User: The target is mouse tRNA-specific adenosine deaminase 2. What site does my 63-residue minibinder cover?

Target sequence: MEEKVESTTTPDGPCVVSVQETEKWMEEAMRMAKEALENIEVPVGCLMVYNNEVVGKGRNEVNQTKNATRHAEMVAIDQVLDWCHQHGQSPSTVFEHTVLYVTVEPCIMCAAALRLMKIPLVVYGCQNERFGGCGSVLNIASADLPNTGRPFQCIPGYRAEEAVELLKTFYKQENPNAPKSKVRKKDCQKS

Starting binder: MDEILEYLYFMLERTDDEGMKEQLKSAIEMVEEYKDDDEKYKEALIYAAQVLAHYLILKRYNQ

Co-folded model of the target and the binder:
């Protein structure tokens, strides 16, 4: 019988994050996902936490930047790198003791990146059935992949129903940007 | 899924490194070639994900 697997970060931070802290971090990640939705991005938000401090945040920026690779996780990785540079910290030391909290299962590209950074633990909300790399499409997180960093542990399912509803809202609008369908047609009210 | 090809082509158009271009082209060819072979397609997707992640991480570390 095993409790859920809890990968831990160790030196000075709590490795086992309490239910209350997980709830706190996932709440903020969900707020970021809602902001992405309001900005017409796929509603994914995430935080990277090192020693109980948020050292990186991300939400999807694919449409804003016209860059298909700007998923929330990649944005957050950039911020952690900047944080490390500003604080004189080694990126490898920081990432290896960082937990990612993300509202949706990382895609296969992001899962490979997270392995390369050697992040030990990812807590996520709902499955990414379209492109998930932590079990849905491929299991890159735990696969035996030589030369691609190291595997990481996943704790899925946190507030998954809310995360799914955000995704449904985005995709049911058939809307990439200008919900091309109807009302947009504005006739110009007032521009 | 064809999303991986979108990412590969996006990166191919934006990289100046010839070695990286060759890796991106190779990943594209594998994904396209193996679409009808479930096991080889999964291998192609894994390779493509590795190439994309490697390039994206290196690009961020190189500033």
């Amino acid at each position: 019988m095993e409790e859920k697997v809890e990968s831990t970060t160790t030196p000075d931070g709590p490795c086992v994050v309490s239910v209350q802290e997980t709830e706190k971090w996932m709440e903020e990640a969900m707020r970021m996902a809602k902001e992405a939705l309001e900005n017409i991005e796929v509603p994914v938000g995430c935080l990277m936490v090192y020693n109980n401090e948020v050292v990186g945040k991300g939400r999807n920026e694919v449409n804003q930047t016209k860059n298909a690779t700007r998923h929330a996780e990649m944005v957050a990785i950039d911020q952690v790198l900047d944080w490390c540079h500003q604080h004189g910290q080694s990126p490898s030391t920081v990432f290896e003791h960082t937990v990612l909290y993300v509202t949706v299962e990382p895609c296969i590209m992001c899962a490979a990146a997270l392995r390369l950074m050697k992040i030990p633990l990812v807590v996520y909300g709902c499955q990414n059935e379209r492109f998930g790399g932590c079990g849905s499409v491929l299991n890159i997180a735990s696969a035996d992949l030589p030369n691609t960093g190291r595997p990481f542990q996943c704790i899925p399912g946190y507030r998954a129903e809310e995360a799914v509803e955000l995704l449904k809202t985005f995709y049911k609008q058939e809307n990439p940007n200008a919900p091309k369908s109807k009302v947009r047609k504005k006739d110009c009210q007032k521009s | 899924m064809d999303e991986i090809l979108e990412y590969l082509y996006f990166m191919l158009e934006r990289t100046d490194d010839e070695g990286m271009k060759e890796q991106l082209k190779s990943a594209i060819e594998m994904v396209e070639e193996y679409k009808d072979d479930d096991e080889k397609y999964k291998e192609a997707l894994i390779y493509a994900a590795q190439v994309l992640a490697h390039y994206l991480i290196l690009k961020r570390y190189n500033q």

Model: The site combines helices and loops. Binder helix 1 lies along target N67, A68, T69, H71 and F131. Helix 3 crosses a hydrophobic patch around target I108, M109 and A113, reaching L138 at one end and D78 at the other. Every structure and binding effect here comes from computational prediction rather than measurement. Residues I name with numbers above 63 are the target's, and the rest are the binder's.

User: Is A49G enhancing, neutral or detrimental for affinity?

Model: Strongly detrimental, by prediction. Binder A49 rests against target I108, which glycine only grazes. Lost packing or a more flexible helix may be the cost in this sequence. The starting design remains the current lead.

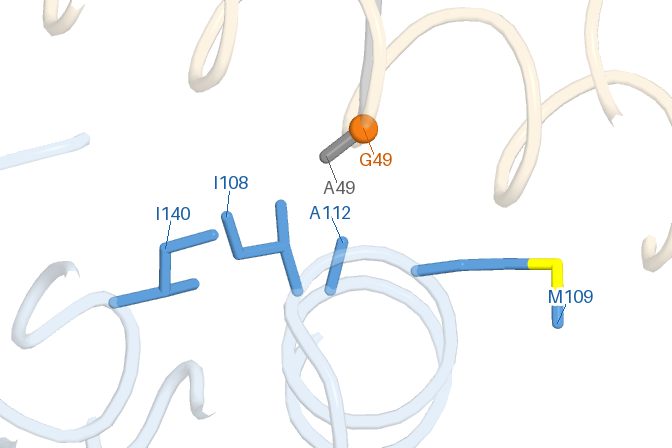
A49G beside target I108, M109 and A112, with the old side chain gray, the new one orange and target residues blue. Dashes in these pictures mark polar contacts in a single prediction; some don't hold up in repeat predictions, and the text doesn't count them.

User: Does binding rise after L56Y?

Model: No, predicted binding falls sharply. L56, on helix 3, nestles against target T69, M74 and M109. Tyrosine keeps M74 but trades the others for hydrogen bonds to R70 and D78, which apparently cannot replace leucine's hydrophobic fit.

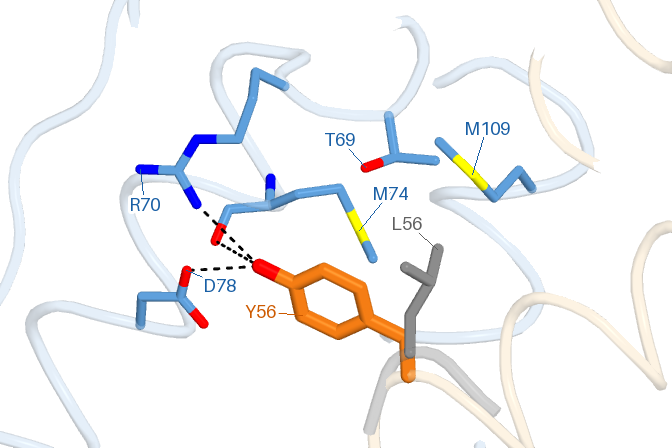
L56Y with target T69, R70, M74, D78 and M109.

User: How does E6M+Y7Q+K59Q fare against the current lead?

Model: It is predicted to fare better, and becomes the current lead. M6 packs against target A68, which glutamate only brushed. Q7 retains tyrosine's hydrogen bond to H71, adds one to the A68 backbone, and reaches T69 and M109. Position 59 stays off the interface. This mutant alone cannot apportion the credit.

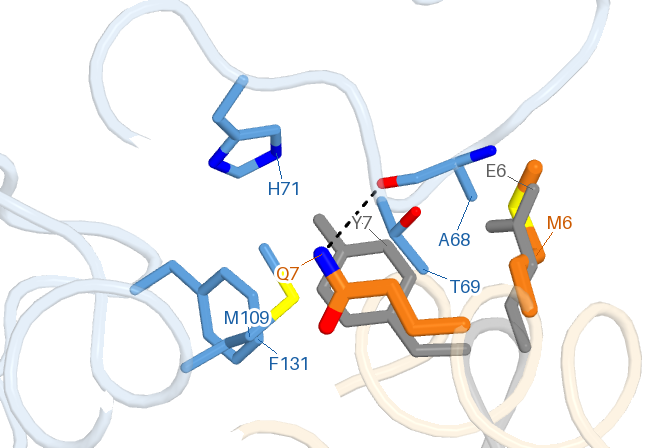
Y7Q+E6M with target A68, T69, H71, M109 and F131.

User: Is E29R an upgrade?

Model: No, more of a predicted sidegrade, so it is not kept. Neither side chain at this helix 2 position has lasting contact with the target, which probably explains why reversing the charge matters little.

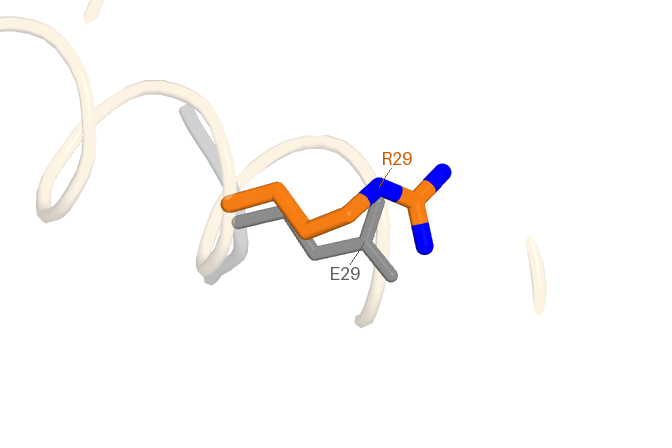
E29R, with no target residue near enough to draw.

User: Would you expect Q7Y to destabilise the complex?

Model: Yes, the modelled complex is destabilised, so Q7 stays. Tyrosine still bonds to target H71 but loses the A68 backbone bond and M109 packing. This isolated reversal suggests that glutamine contributes to the earlier gain, perhaps by fitting the loop more closely.

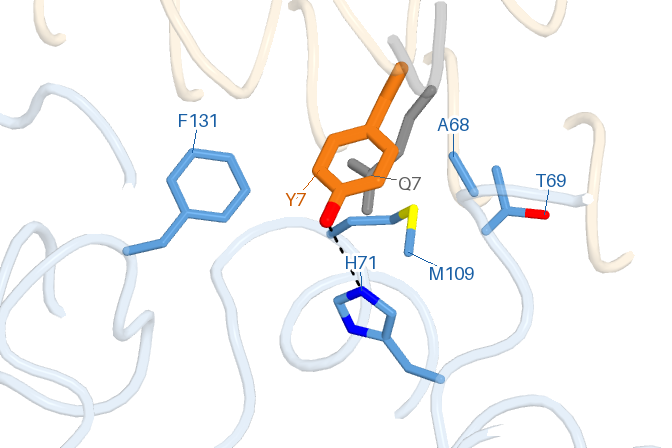
Q7Y with target A68, T69, H71, M109 and F131.

User: How would you classify F10S?

Model: Slightly enhancing in the prediction, and it joins the current lead. Phenylalanine leans on target N67, while serine also touches A68 and hydrogen-bonds to its backbone, as Q7 loses its own bond there. Binder R14 gains bonds to the T65 and K66 backbone. A small polar residue may let this loop settle closer.

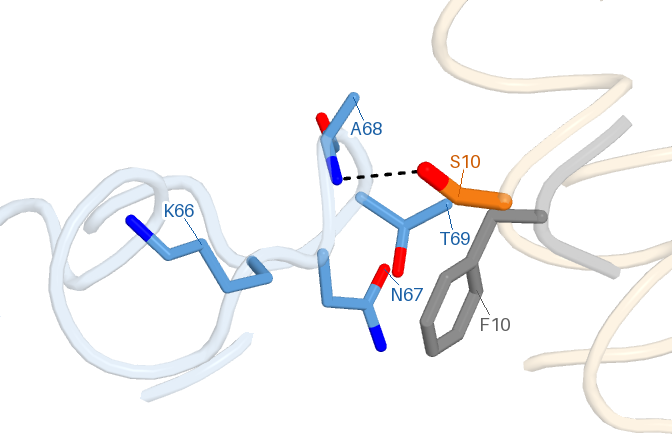
F10S with target K66, N67, A68 and T69.

User: Determine whether binding rises after A49V+L52I+Y61E.

Model: No, computed binding falls steeply, and the mutant is dropped. V49 adds target I140 to its I108 contact, and I52 meets M109 as leucine did. E61 gives up tyrosine's packing against L81, P91 and M117 and its bond to the S92 backbone. The binder also shifts position. Crowding by the beta-branched residues or the new charge could be responsible.

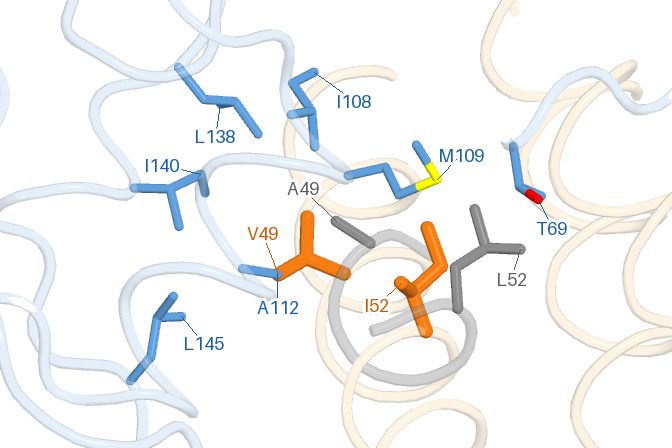
A49V+L52I with target I108, M109, A112 and I140.

User: How does Q7H+I46S+A48S fare?

Model: About equally, by prediction, so the current lead stands. H7 keeps glutamine's packing and adds hydrogen bonds to target H71 and the A68 backbone. S46 loosens isoleucine's hold on L138 and L145, while position 48 stays out of contact. Gains and losses may cancel.

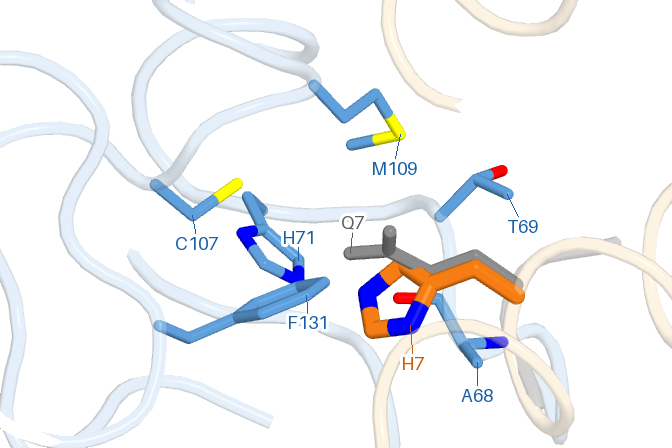
Q7H with target A68, T69, H71, M109 and F131.

User: Is Q7Y+K42M+L56H an upgrade?

Model: No, a predicted downgrade. Y7 leaves target T69 while gaining H71 and F131, and M42 touches L138 as lysine did. H56 bonds to D78 but loses T69 and M109, echoing L56Y. Positions 7 and 56 are both plausible causes, though neither is isolated here.

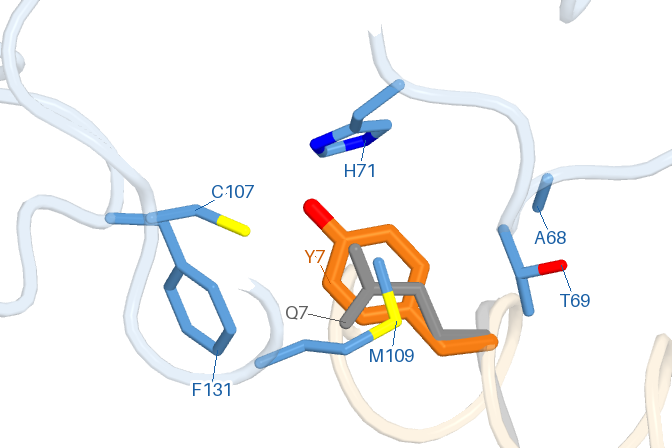
Q7Y with target A68, T69, H71, M109 and F131.

User: Would E3K+I4V+M6Y destabilise the complex?

Model: No, stability is expected to stay about the same. K3 loses glutamate's hydrogen bond to target H71 but stays against F131. V4 keeps I108 and adds F131, while Y6, like methionine in the current lead, only skims A68. None is carried forward.

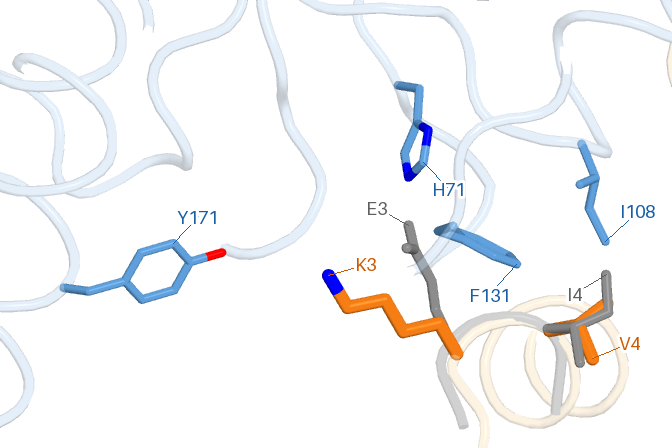
E3K+I4V with target H71, I108, F131 and Y171.

User: Classify E3V: enhancing, neutral or detrimental?

Model: Neutral, as modelled, so E3 stays. Valine also preserves packing against target F131 while giving up the H71 bond, suggesting that this bond adds little.

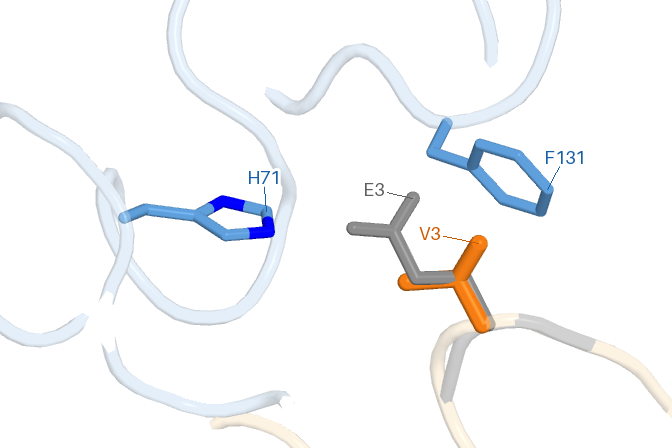
E3V with target H71 and F131.

User: Does binding rise with I46S+A49G+Y61L?

Model: No, predicted binding stays flat, and the current lead holds. S46 withdraws from target L138 and L145, and G49 from I108. L61 retains only a faint L81 contact from tyrosine's set. Binder Q50 picks up L145, but the contacts do not explain why A49G is tolerated here when it costs so much in the starting design.

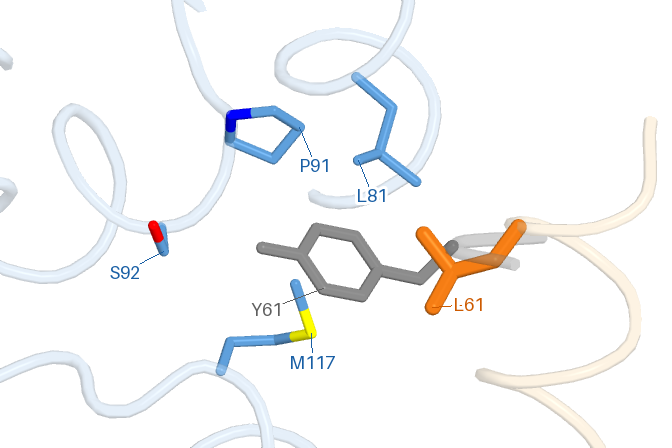
Y61L with target L81, P91, S92 and M117.

User: How does E32K compare with the current lead?

Model: It is expected to fare about equally and is left out. This helix 2 position makes no persistent target contact with either charge.

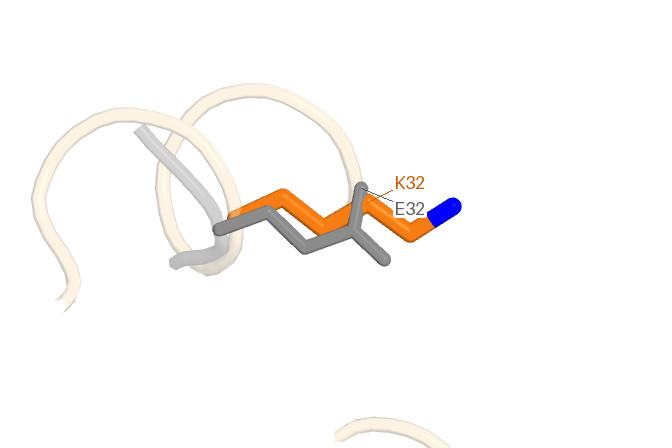
E32K, with no target residue near enough to draw.

User: Would Q50I be an upgrade?

Model: No, a sidegrade in the prediction, so Q50 remains. Its hydrogen bond to target T148 gives way to isoleucine packing on the same residue. Threonine offers both a hydroxyl and a methyl group, so either partner may suit it.

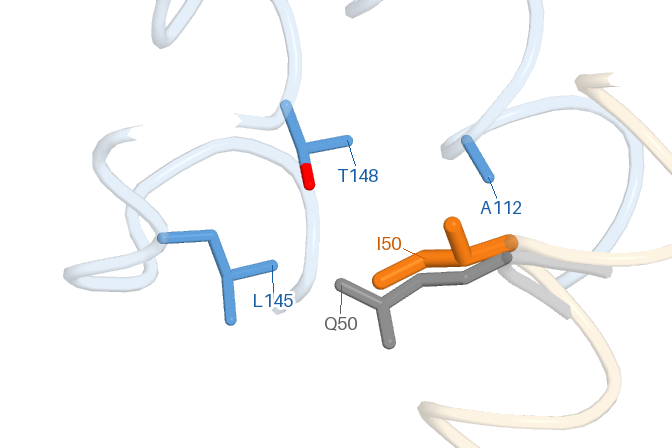
Q50I with target A112, L145 and T148.

User: With S10 now present, would Q7Y destabilise the complex?

Model: Yes, the complex is again predicted to be less stable. Tyrosine gains target F131 and a bond to H71 but loses T69, while binder I4 leaves I108 and S10 leaves N67. The large ring may disturb how helix 1 sits, and Q7 is retained.

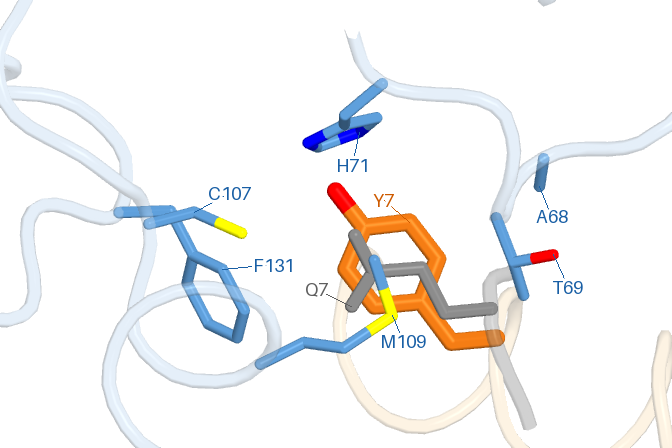
Q7Y with target A68, T69, H71, M109 and F131.

User: How would you classify M11A+I46S+Y61L?

Model: Slightly enhancing for predicted affinity, making it the current lead. A11 loses methionine's contact with target T69, S46 only grazes L138 and L145, and L61 gives up P91, S92 and M117 while brushing L81. Elsewhere, Q7 regains its A68 backbone bond and Q50 packs against L145 and T148. Smaller side chains may let neighbours settle, but no single change can take the credit.

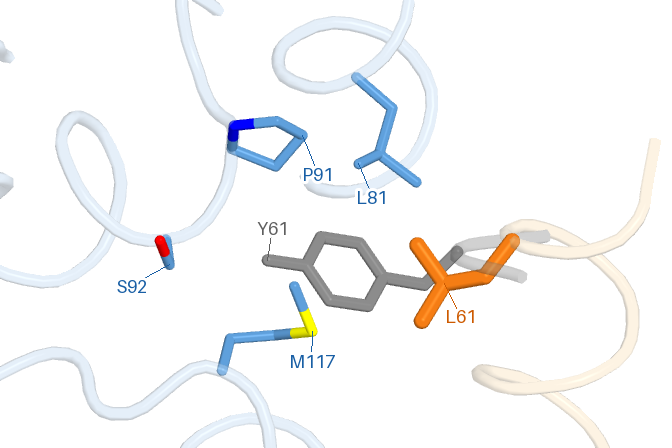
Y61L with target L81, P91, S92 and M117.

User: Determine whether binding rises after I4M.

Model: No, computed binding stays level, and I4 is kept. Both side chains lie against target I108 and F131, so this spot seems to accept different hydrophobic shapes.

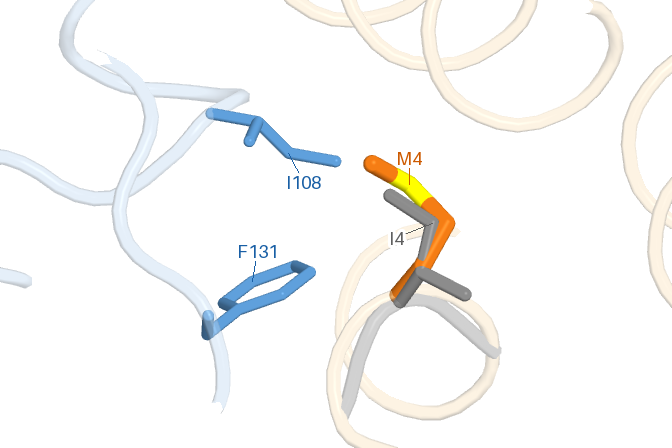
I4M with target I108 and F131.

User: Briefly, how does I4M+S46N+Q50R fare?

Model: About equally, as modelled, so it is not adopted. M4 keeps target I108 and F131, and N46 is as loosely engaged as serine. R50 preserves the T148 hydrogen bond and trades packing on L145 and T148 for a bond to the P146 backbone, possibly an even exchange.

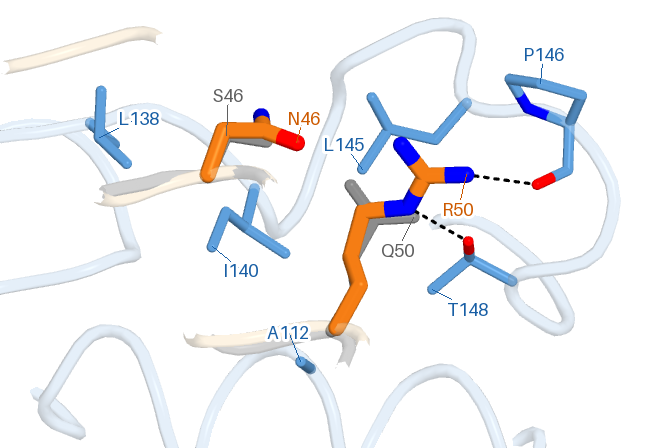
Q50R+S46N with target L138, L145, P146 and T148.

User: Is I4M+A49G+H54R an upgrade?

Model: No, a predicted sidegrade that leaves the current lead in place. M4 packs like isoleucine, and G49 loosens the target I108 contact. R54 keeps L116 but loses histidine's T148 packing and N147 backbone bond. Again, the contacts leave the tolerance of glycine unexplained.

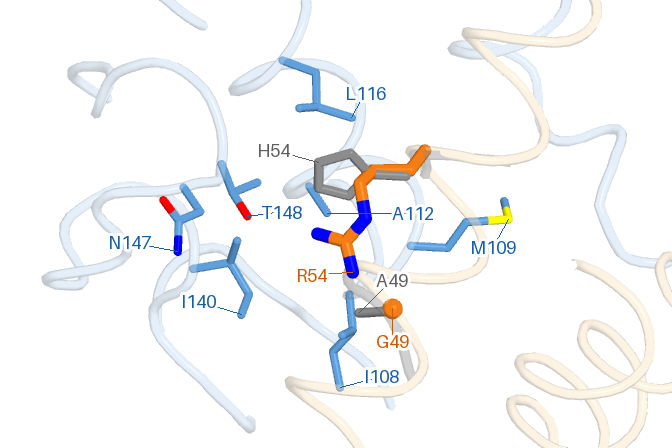
H54R+A49G with target I108, L116, N147 and T148.

User: Which design is best overall?

Model: The one carrying E6M+Y7Q+F10S+M11A+I46S+K59Q+Y61L. It is predicted to bind far better than the start, with a confidently modelled interface.

Its sequence: MDEILMQLYSALERTDDEGMKEQLKSAIEMVEEYKDDDEKYKEALSYAAQVLAHYLILQRLNQ

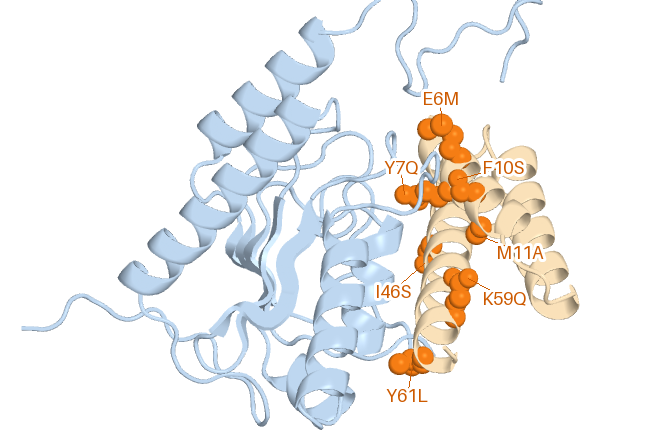
The whole final complex, with the target pale blue, the binder pale orange and side chains that differ from the start as orange spheres.

User: What does this target want from a binder?

Model: The predictions favor a hydrophobic face on helix 3: binder A49 against target I108, L52 against M109, A53 against A112 and A113, L56 among T69, M74 and M109, and I57 against I77 and M117. Binder R60 adds salt bridges to target D78 and D82. The roles of A53, I57 and R60 rest on contacts alone, since no mutant changes them.

On helix 1, they favor modest polar side chains that can bond to the target A68 backbone: glutamine at 7, perhaps histidine, and serine at 10. Position 4 accepts several hydrophobic residues against target I108 and F131. Positions 3 and 50 tolerate the alternatives tried, 46 and 61 can be smaller in combination, and charge reversals on helix 2 bring no gain.

They argue against tyrosine at 7 and against trading leucine's packing at 56 for a polar ring that bonds to target D78. They also disfavor A49V+L52I+Y61E as a set. Alanine is the safest choice at 49, where glycine is very costly in one setting and tolerated in others.